Designing a nanobody against an ABM domain protein

The target is an ABM domain-containing protein from Actinomycetota, possibly just one domain of it. The site is mostly helical, mixing hydrophobic patches with acidic side chains. All structures and binding outcomes here are computed predictions; none comes from an experiment.

Target sequence: MFARVSTFQGPPDQTAEGIRVAREQILPAAKLMDGFKGIYLLYDRESGKSLSVTLWETEADMRASEEAANRVRAQSAEASGEKVVNVERYEVALQTLVD

Starting nanobody: QVQLVESVGGLVQPGDSLRLSCAASGPTFDDLRMAWFRQVPGKEREFVSHINRRGGTLYADSVEGRFTISRDSAKRTVYLQMNTLAPEDTAAYYCAARSARSFVDVSEEEFASWGQGTLVTVSS

Folding the sequences together gives this model.
């Protein structure tokens, strides 16, 4: 499993807008992409910093989605008034959710 | 060029279920991303559902929870299971296909191949 982590910075008082744009633009677009496995959207509401963590079944799936993800990221940042700070790529070494 | 042929639709009553199929011929089926669209006469064609090459799905809000898209590589076929049908679901249903591209939406312009359409009528 692989993760692309996009860091955004926006106005701290507009985090609801960032969440809405992610639900309406990032998530539907990601669901079109082969091998998409899930998303976490993490917010620091005091700073307005957020992390969009998209999960991919294989490294090839993550890399094949790169250009589409770049366009979605740019469009969602513009729509939400956020700026893209960084984009990083990781292998998921451990994943577990407990009841 | 991929050729797409939808199953025969039908006339059903509100609350009924119906399954549509779309058989694909031509290039490798596993390289296709598939969608269903529908059109009420006199209106624009609207997105219904999409399935990618790995079985990931997207639905229009109006059908989510009632419709299920699936694919069968052995039969080179995509299905649309339509449950809890209502009169507003009456339309011509089209299957559509696209190859691997950098897509961010489900605009009809993104689909290169289309079926001829099949009529589903839900009595009012």
């Amino acid at each position: 499993m692989f993760a692309r982590v996009s860091t955004f910075q926006g106005p701290p008082d507009q985090t609801a807008e960032g969440i809405r744009v992610a639900r309406e633009q990032i998530l539907p677009a990601a669901k079109l992409m082969d091998g998409f496995k899930g998303i976490y959207l993490l917010y620091d509401r005091e700073s307005g910093k957020s992390l969009s963590v998209t999960l991919w079944e294989t490294e090839a799936d993550m890399r094949a989605s790169e250009e589409a993800a770049n366009r979605v990221r740019a469009q969602s940042a513009e729509a939400s008034g956020e700026k893209v700070v960084n984009v990083e790529r990781y292998e998921v070494a451990l994943q577990t959710l407990v009841d | 060029q991929v050729q797409l042929v939808e199953s025969v639709g039908g006339l059903v009553q509100p609350g009924d279920s119906l399954r549509l199929s779309c058989a694909a011929s031509g290039p490798t089926f596993d390289d296709l991303r598939m969608a269903w669209f529908r059109q009420v006469p006199g209106k624009e064609r609207e997105f219904v559902s999409h399935i990618n090459r790995r079985g990931g799905t997207l639905y229009a809000d109006s059908v989510e929870g009632r419709f299920t898209i699936s694919r069968d590589s052995a039969k080179r076929t995509v299905y649309l299971q339509m449950n809890t049908l209502a009169p507003e679901d009456t339309a011509a249903y089209y299957c559509a296909a696209r190859s691997a591209r950098s897509f961010v939406d489900v605009s009809e312009e993104e689909f290169a191949s289309w079926g001829q359409g099949t009529l589903v009528t839900v009595s009012s």

Numbering runs sequentially along each chain, without an antibody scheme. On the target, one helical stretch presents Pro28, Lys31 and Leu32, followed by a loop holding Met33, Asp34 and Gly35. Another runs from Asp61 through Ala68, Arg71 and Val72 to Gln75, with Glu57 in a nearby loop. Each step swaps residues in the working design, the best nanobody so far.

Problem: Only predicted gains in binding are worth keeping. Does valine 106 to tryptophan, in CDR3, qualify?

Solution: It doesn't; predicted binding falls sharply. Val106 rests against the target's Leu32, whereas the variant has no reliable placement. The large indole ring probably needs more room than this spot offers.

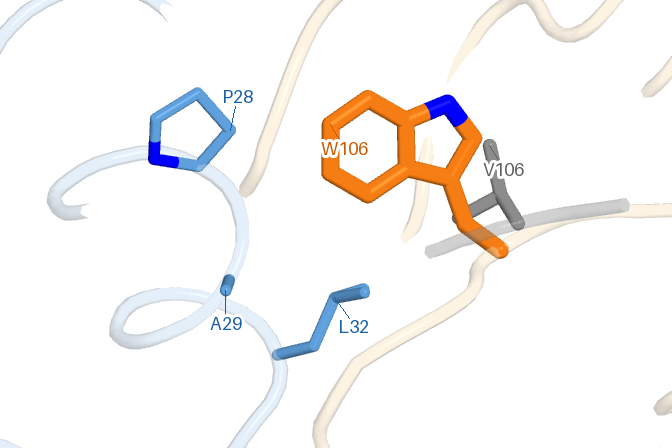
Valine 106 to tryptophan near target Pro28, Ala29 and Leu32, with the old side chain gray, the new one orange and the target blue. Dashes in these pictures mark polar contacts in a single prediction; the text goes by what most predictions agree on, which may be fewer bonds.

Problem: Where does histidine 50 to asparagine, in CDR2, stand against the working design in predicted binding?

Solution: Far behind. His50 also lies against the target's Leu32, and with asparagine the binding arrangement becomes uncertain. A small amide may cover leucine less well than a flat ring does.

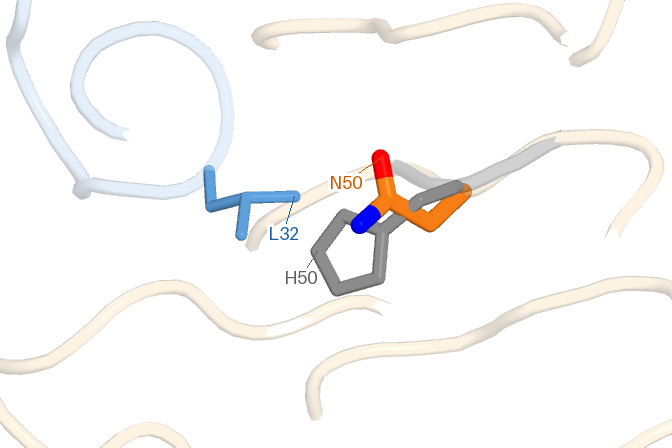
Histidine 50 to asparagine, overlaid on the earlier pose beside target Leu32.

Problem: Swap asparagine 52 to glutamine in CDR2. Which is predicted to bind more tightly, the variant or the working design?

Solution: The working design, by far. Asn52 hydrogen-bonds to the target backbone at Lys31 and Met33 and leans on Asp34. The variant finds no dependable fit. Glutamine keeps the amide, but its extra carbon likely puts that group out of register.

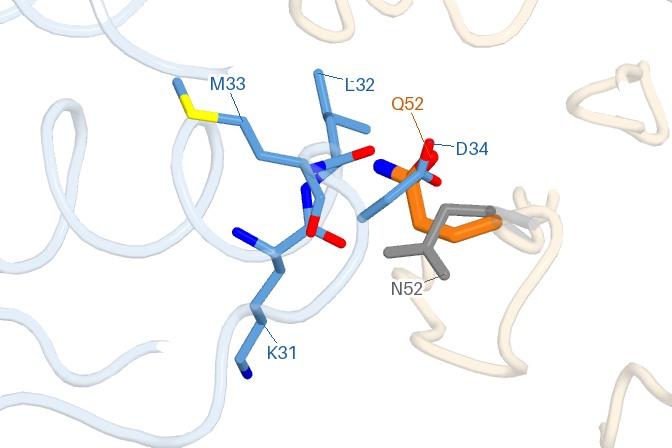
Asparagine 52 to glutamine, overlaid on the earlier pose by target Lys31 through Asp34.

Problem: Does valine 106 to phenylalanine earn a place by improving predicted binding?

Solution: No, the prediction is much worse. Valine's contact with the target's Leu32 again gives way to an uncertain complex. Together with tryptophan, this suggests the space is too tight for aromatic rings.

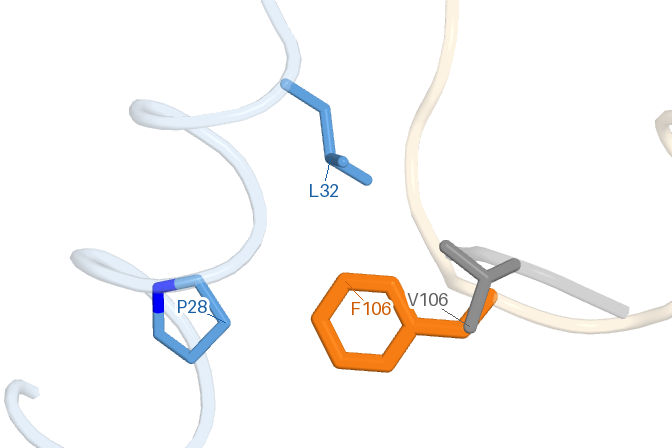
Valine 106 to phenylalanine near target Pro28 and Leu32.

Problem: How does asparagine 52 to aspartate compare with the working design in predicted binding?

Solution: It trails badly, with no trustworthy placement. Aspartate matches asparagine in size but cannot donate side-chain hydrogen bonds to the target backbone, and it brings negative charge toward the target's Asp34. Position 52 seems to need both the right length and the right chemistry.

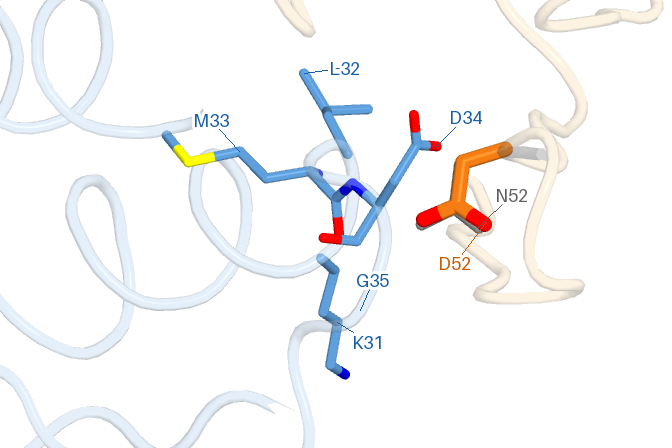
Asparagine 52 to aspartate, overlaid on the earlier pose by target Lys31 through Gly35.

Problem: Swap valine 104 to isoleucine in CDR3. Which version has the tighter predicted binding?

Solution: The variant, which becomes the working design. Val104 sits against the target's Ala68 and Val72; isoleucine keeps those contacts and also reaches Arg71. Its extra carbon plausibly fills this helical surface better.

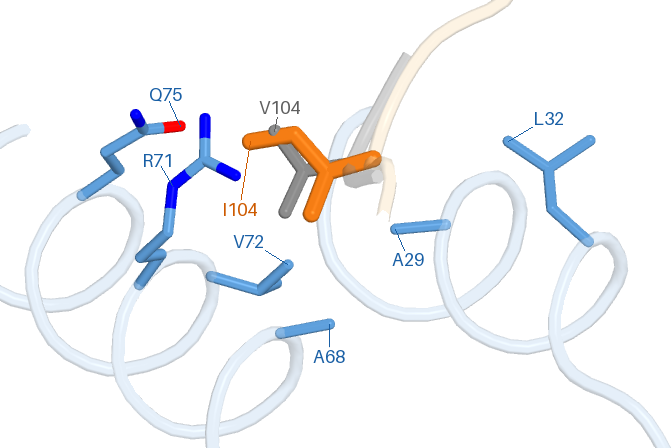
Valine 104 to isoleucine near target Ala68, Arg71 and Val72.

Problem: Does serine 102 to asparagine, in CDR3, qualify as a predicted improvement?

Solution: It doesn't; predicted binding is about flat. Ser102 now only grazes the target's Glu67 and Ala68. Asparagine settles against Ala68, and the binder's Arg54 picks up contact with the target's Gly35, but these additions apparently matter little. Serine stays.

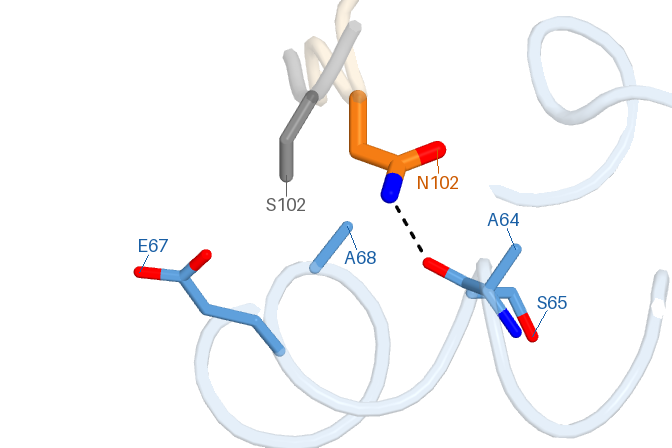
Serine 102 to asparagine near target Glu67 and Ala68.

Problem: Where does histidine 50 to tryptophan stand in predicted binding?

Solution: Far behind the working design. Tryptophan keeps the contact with the target's Leu32 and adds a hydrogen bond to its backbone. However, the binder's Asn52 loses its bond to the target's Lys31 backbone, and Ile104 loses touch with the target's Arg71. The bigger ring may gain locally while displacing its neighbors.

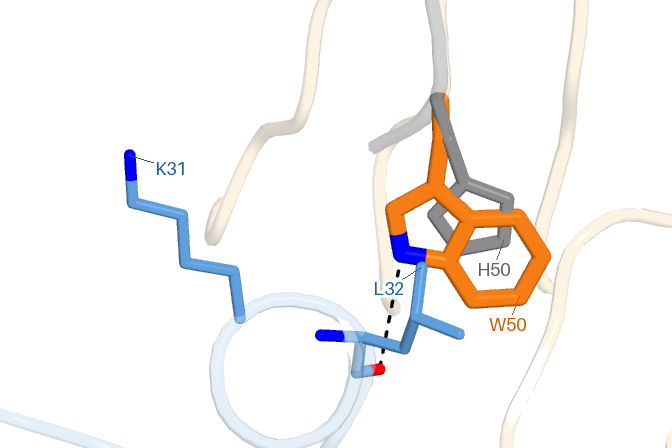
Histidine 50 to tryptophan near target Lys31 and Leu32.

Problem: Swap threonine 57 to aspartate and leucine 58 to arginine, both in CDR2. Is the variant or the working design predicted to hold tighter?

Solution: The working design, by a wide margin. Position 57 only brushes the target's Lys31 either way. Arg58 keeps leucine's contacts with the target's Pro28, Lys31 and Leu32 and adds a hydrogen bond to the Pro28 backbone, while Ile104 slips off the target's Arg71. A positive charge beside Lys31 may be costly, but neither swap can be singled out.

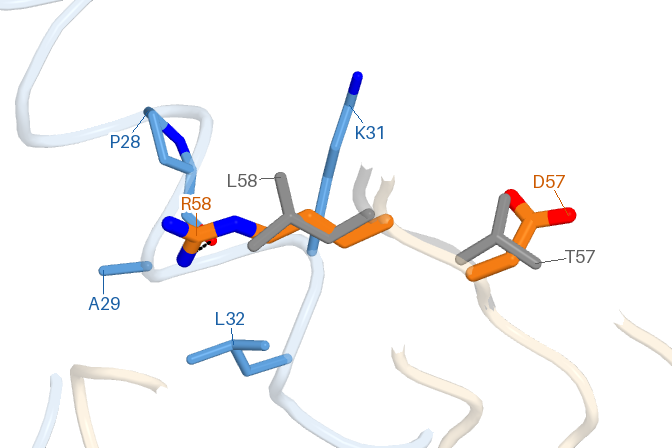
Threonine 57 to aspartate and leucine 58 to arginine near target Pro28, Lys31 and Leu32.

Problem: Does arginine 54 to histidine in CDR2, paired with isoleucine 104 to valine, make the cut on predicted binding?

Solution: No; it drops steeply, and the complex becomes uncertain. Arg54 forms salt bridges with the target's Glu57 and Asp61, which a shorter, mostly neutral histidine would struggle to keep. Valine undoes the earlier gain at 104. Since the starting design tolerates valine, histidine is the likelier main cause, though it is not tested alone.

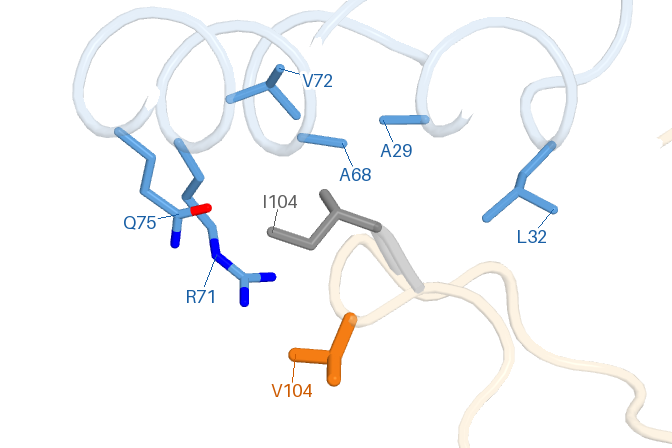
Isoleucine 104 to valine, overlaid on the earlier pose near target Ala68, Arg71 and Val72.

Problem: Where does arginine 54 to lysine, together with serine 102 to asparagine, stand in predicted binding?

Solution: Ahead, and both swaps enter the working design. Lys54 keeps the salt bridges to the target's Glu57 and Asp61 and the contact with Asp34, and now also nestles against Asp61. Where serine barely reaches the target, Asn102 hydrogen-bonds to Glu67 and, through its own backbone, to Arg71. Asparagine alone makes little difference, so the gain seems to need lysine, by itself or in partnership.

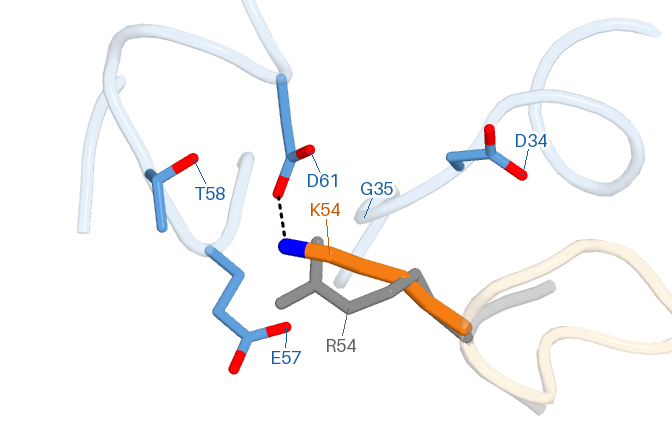
Arginine 54 to lysine near target Asp34, Glu57 and Asp61.

Problem: Swap leucine 58 to tryptophan. Which version is predicted to bind more tightly?

Solution: The working design, by far. Leu58 fits against the target's Pro28, Lys31 and Leu32, while the variant has no convincing docked position. The rigid ring is probably too bulky here.

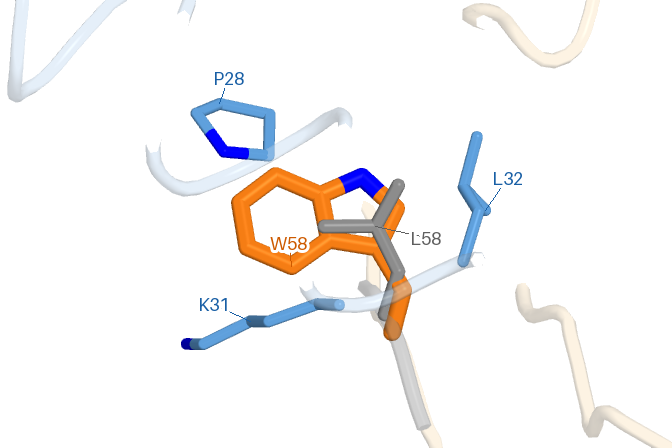
Leucine 58 to tryptophan near target Pro28, Lys31 and Leu32.

Problem: Does arginine 53 to lysine, in CDR2, deliver a predicted gain?

Solution: It doesn't; the two come out about even, so arginine stays. Lysine loses the salt bridge with the target's Asp34 but still lies against it and keeps the backbone hydrogen bond. That salt bridge appears dispensable.

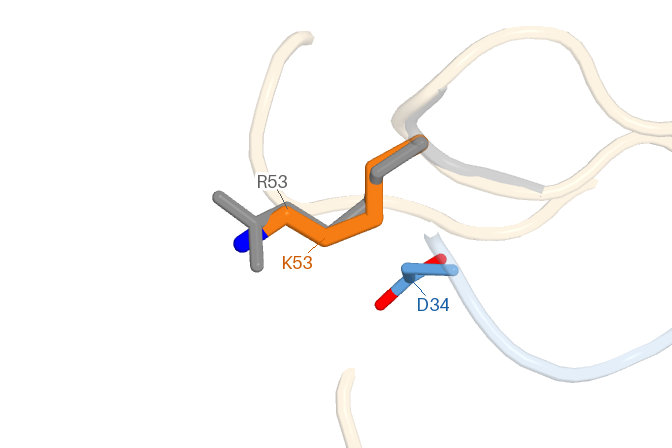
Arginine 53 to lysine beside target Asp34.

Problem: How does arginine 33 to histidine, in CDR1, stand against the working design in predicted binding?

Solution: Ahead, so His33 is carried forward. The salt bridge to the target's Asp34 becomes a hydrogen bond. The binder's Asn102 gives up its bond to the target's Glu67, instead touching Met33 and bonding to the Ala64 backbone, while the binder's Phe103 leaves the target's Leu32. The smaller residue may let CDR3 settle better, though these trades do not clearly explain the gain.

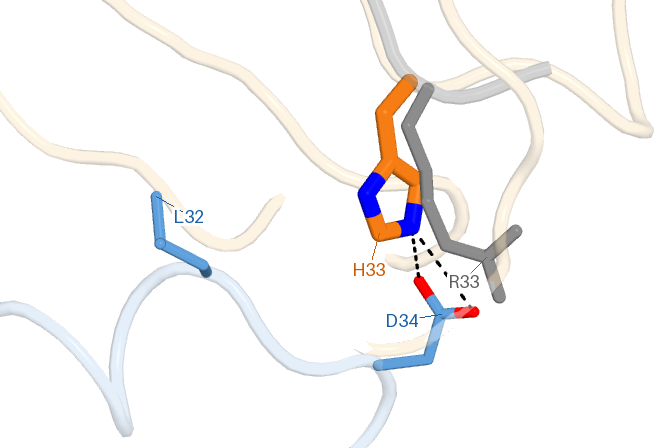
Arginine 33 to histidine near target Leu32 and Asp34.

Problem: Swap histidine 50 to asparagine and asparagine 102 to alanine. Which is the tighter predicted binder, the variant or the working design?

Solution: The working design, by a long way; the variant cannot be placed reliably. It gives up the ring against the target's Leu32 and the amide by Met33 and Ala64. The swap at 50 is already very damaging alone, so this says little about alanine.

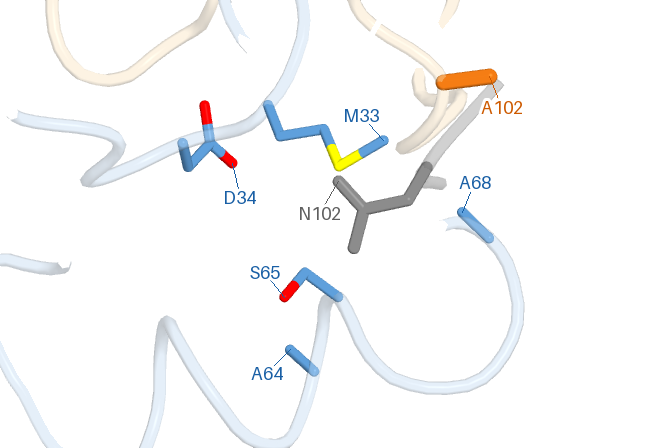
Asparagine 102 to alanine, overlaid on the earlier pose near target Met33 and Ala64.

Problem: Does leucine 58 to phenylalanine, with aspartate 105 to proline in CDR3, qualify as a predicted improvement?

Solution: No, it fares much worse and yields no credible complex. Phenylalanine may crowd leucine's place on the target's Pro28, Lys31 and Leu32. Asp105 only skims that Leu32, but proline could distort the binder's loop. Either swap could be responsible.

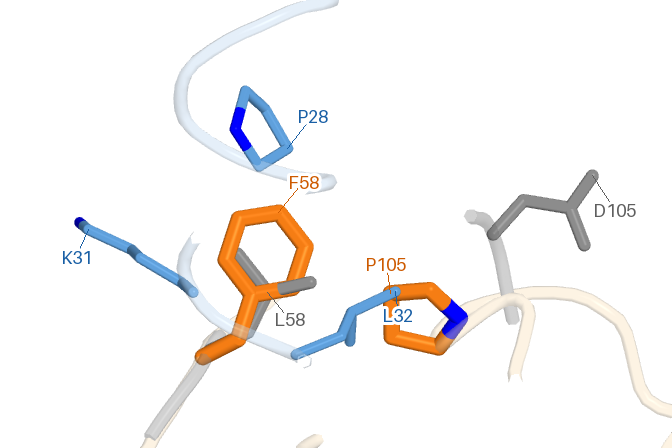
Leucine 58 to phenylalanine and aspartate 105 to proline, overlaid on the earlier pose near target Pro28, Lys31 and Leu32.

Problem: Where does isoleucine 104 to arginine stand in predicted binding?

Solution: Far behind the working design. Ile104 currently rests on the target's Ala68 and Val72. Arginine keeps these contacts, touches Arg71 and hydrogen-bonds to Gln75, but sets its positive charge close to that of Arg71. Repulsion likely outweighs the additions.

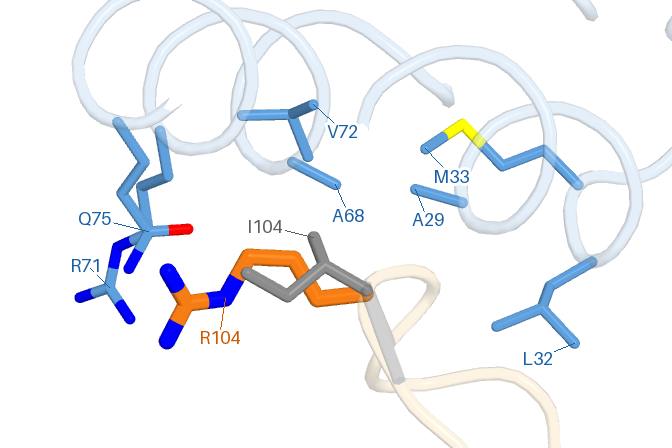
Isoleucine 104 to arginine near target Ala68, Arg71, Val72 and Gln75.

The best design overall carries arginine 33 to histidine, arginine 54 to lysine, serine 102 to asparagine and valine 104 to isoleucine. It is predicted to bind far better than the start, with a confidently modelled interface.

Final nanobody: QVQLVESVGGLVQPGDSLRLSCAASGPTFDDLHMAWFRQVPGKEREFVSHINRKGGTLYADSVEGRFTISRDSAKRTVYLQMNTLAPEDTAAYYCAARSARNFIDVSEEEFASWGQGTLVTVSS

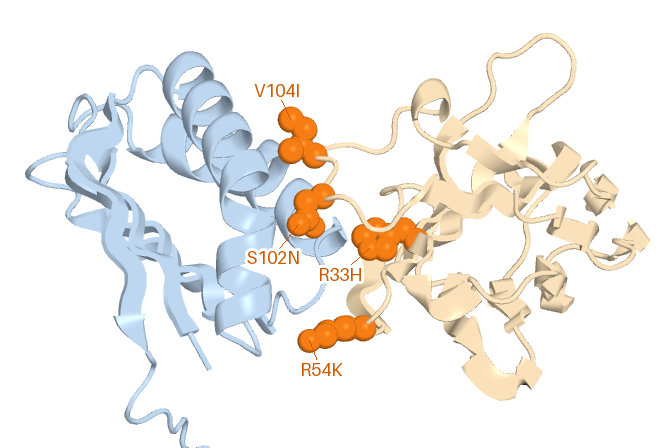
The whole final complex, target pale blue and binder pale orange, with side chains that differ from the start as orange spheres.

The predictions favor a close fit of moderately sized side chains around the target's Leu32, supplied by the binder's His50, Leu58 and Val106. They favor Asn52 for bonding to the target backbone at Lys31 and Met33, and Ile104 on the hydrophobic patch of the target's Ala68 and Val72.

For the target's Glu57 and Asp61, they favor a long, positive side chain at 54, with lysine preferred when paired with Asn102. The target's Asp34 seems to need hydrogen bonds more than added charge: histidine is preferred at binder position 33, and arginine or lysine serves at 53.

They weigh against bulkier rings around the target's Leu32, shrinking His50, lengthening or charging Asn52, and placing positive charge beside the target's Arg71. A new hydrogen bond seems a poor trade when it disturbs neighboring contacts or brings like charges together.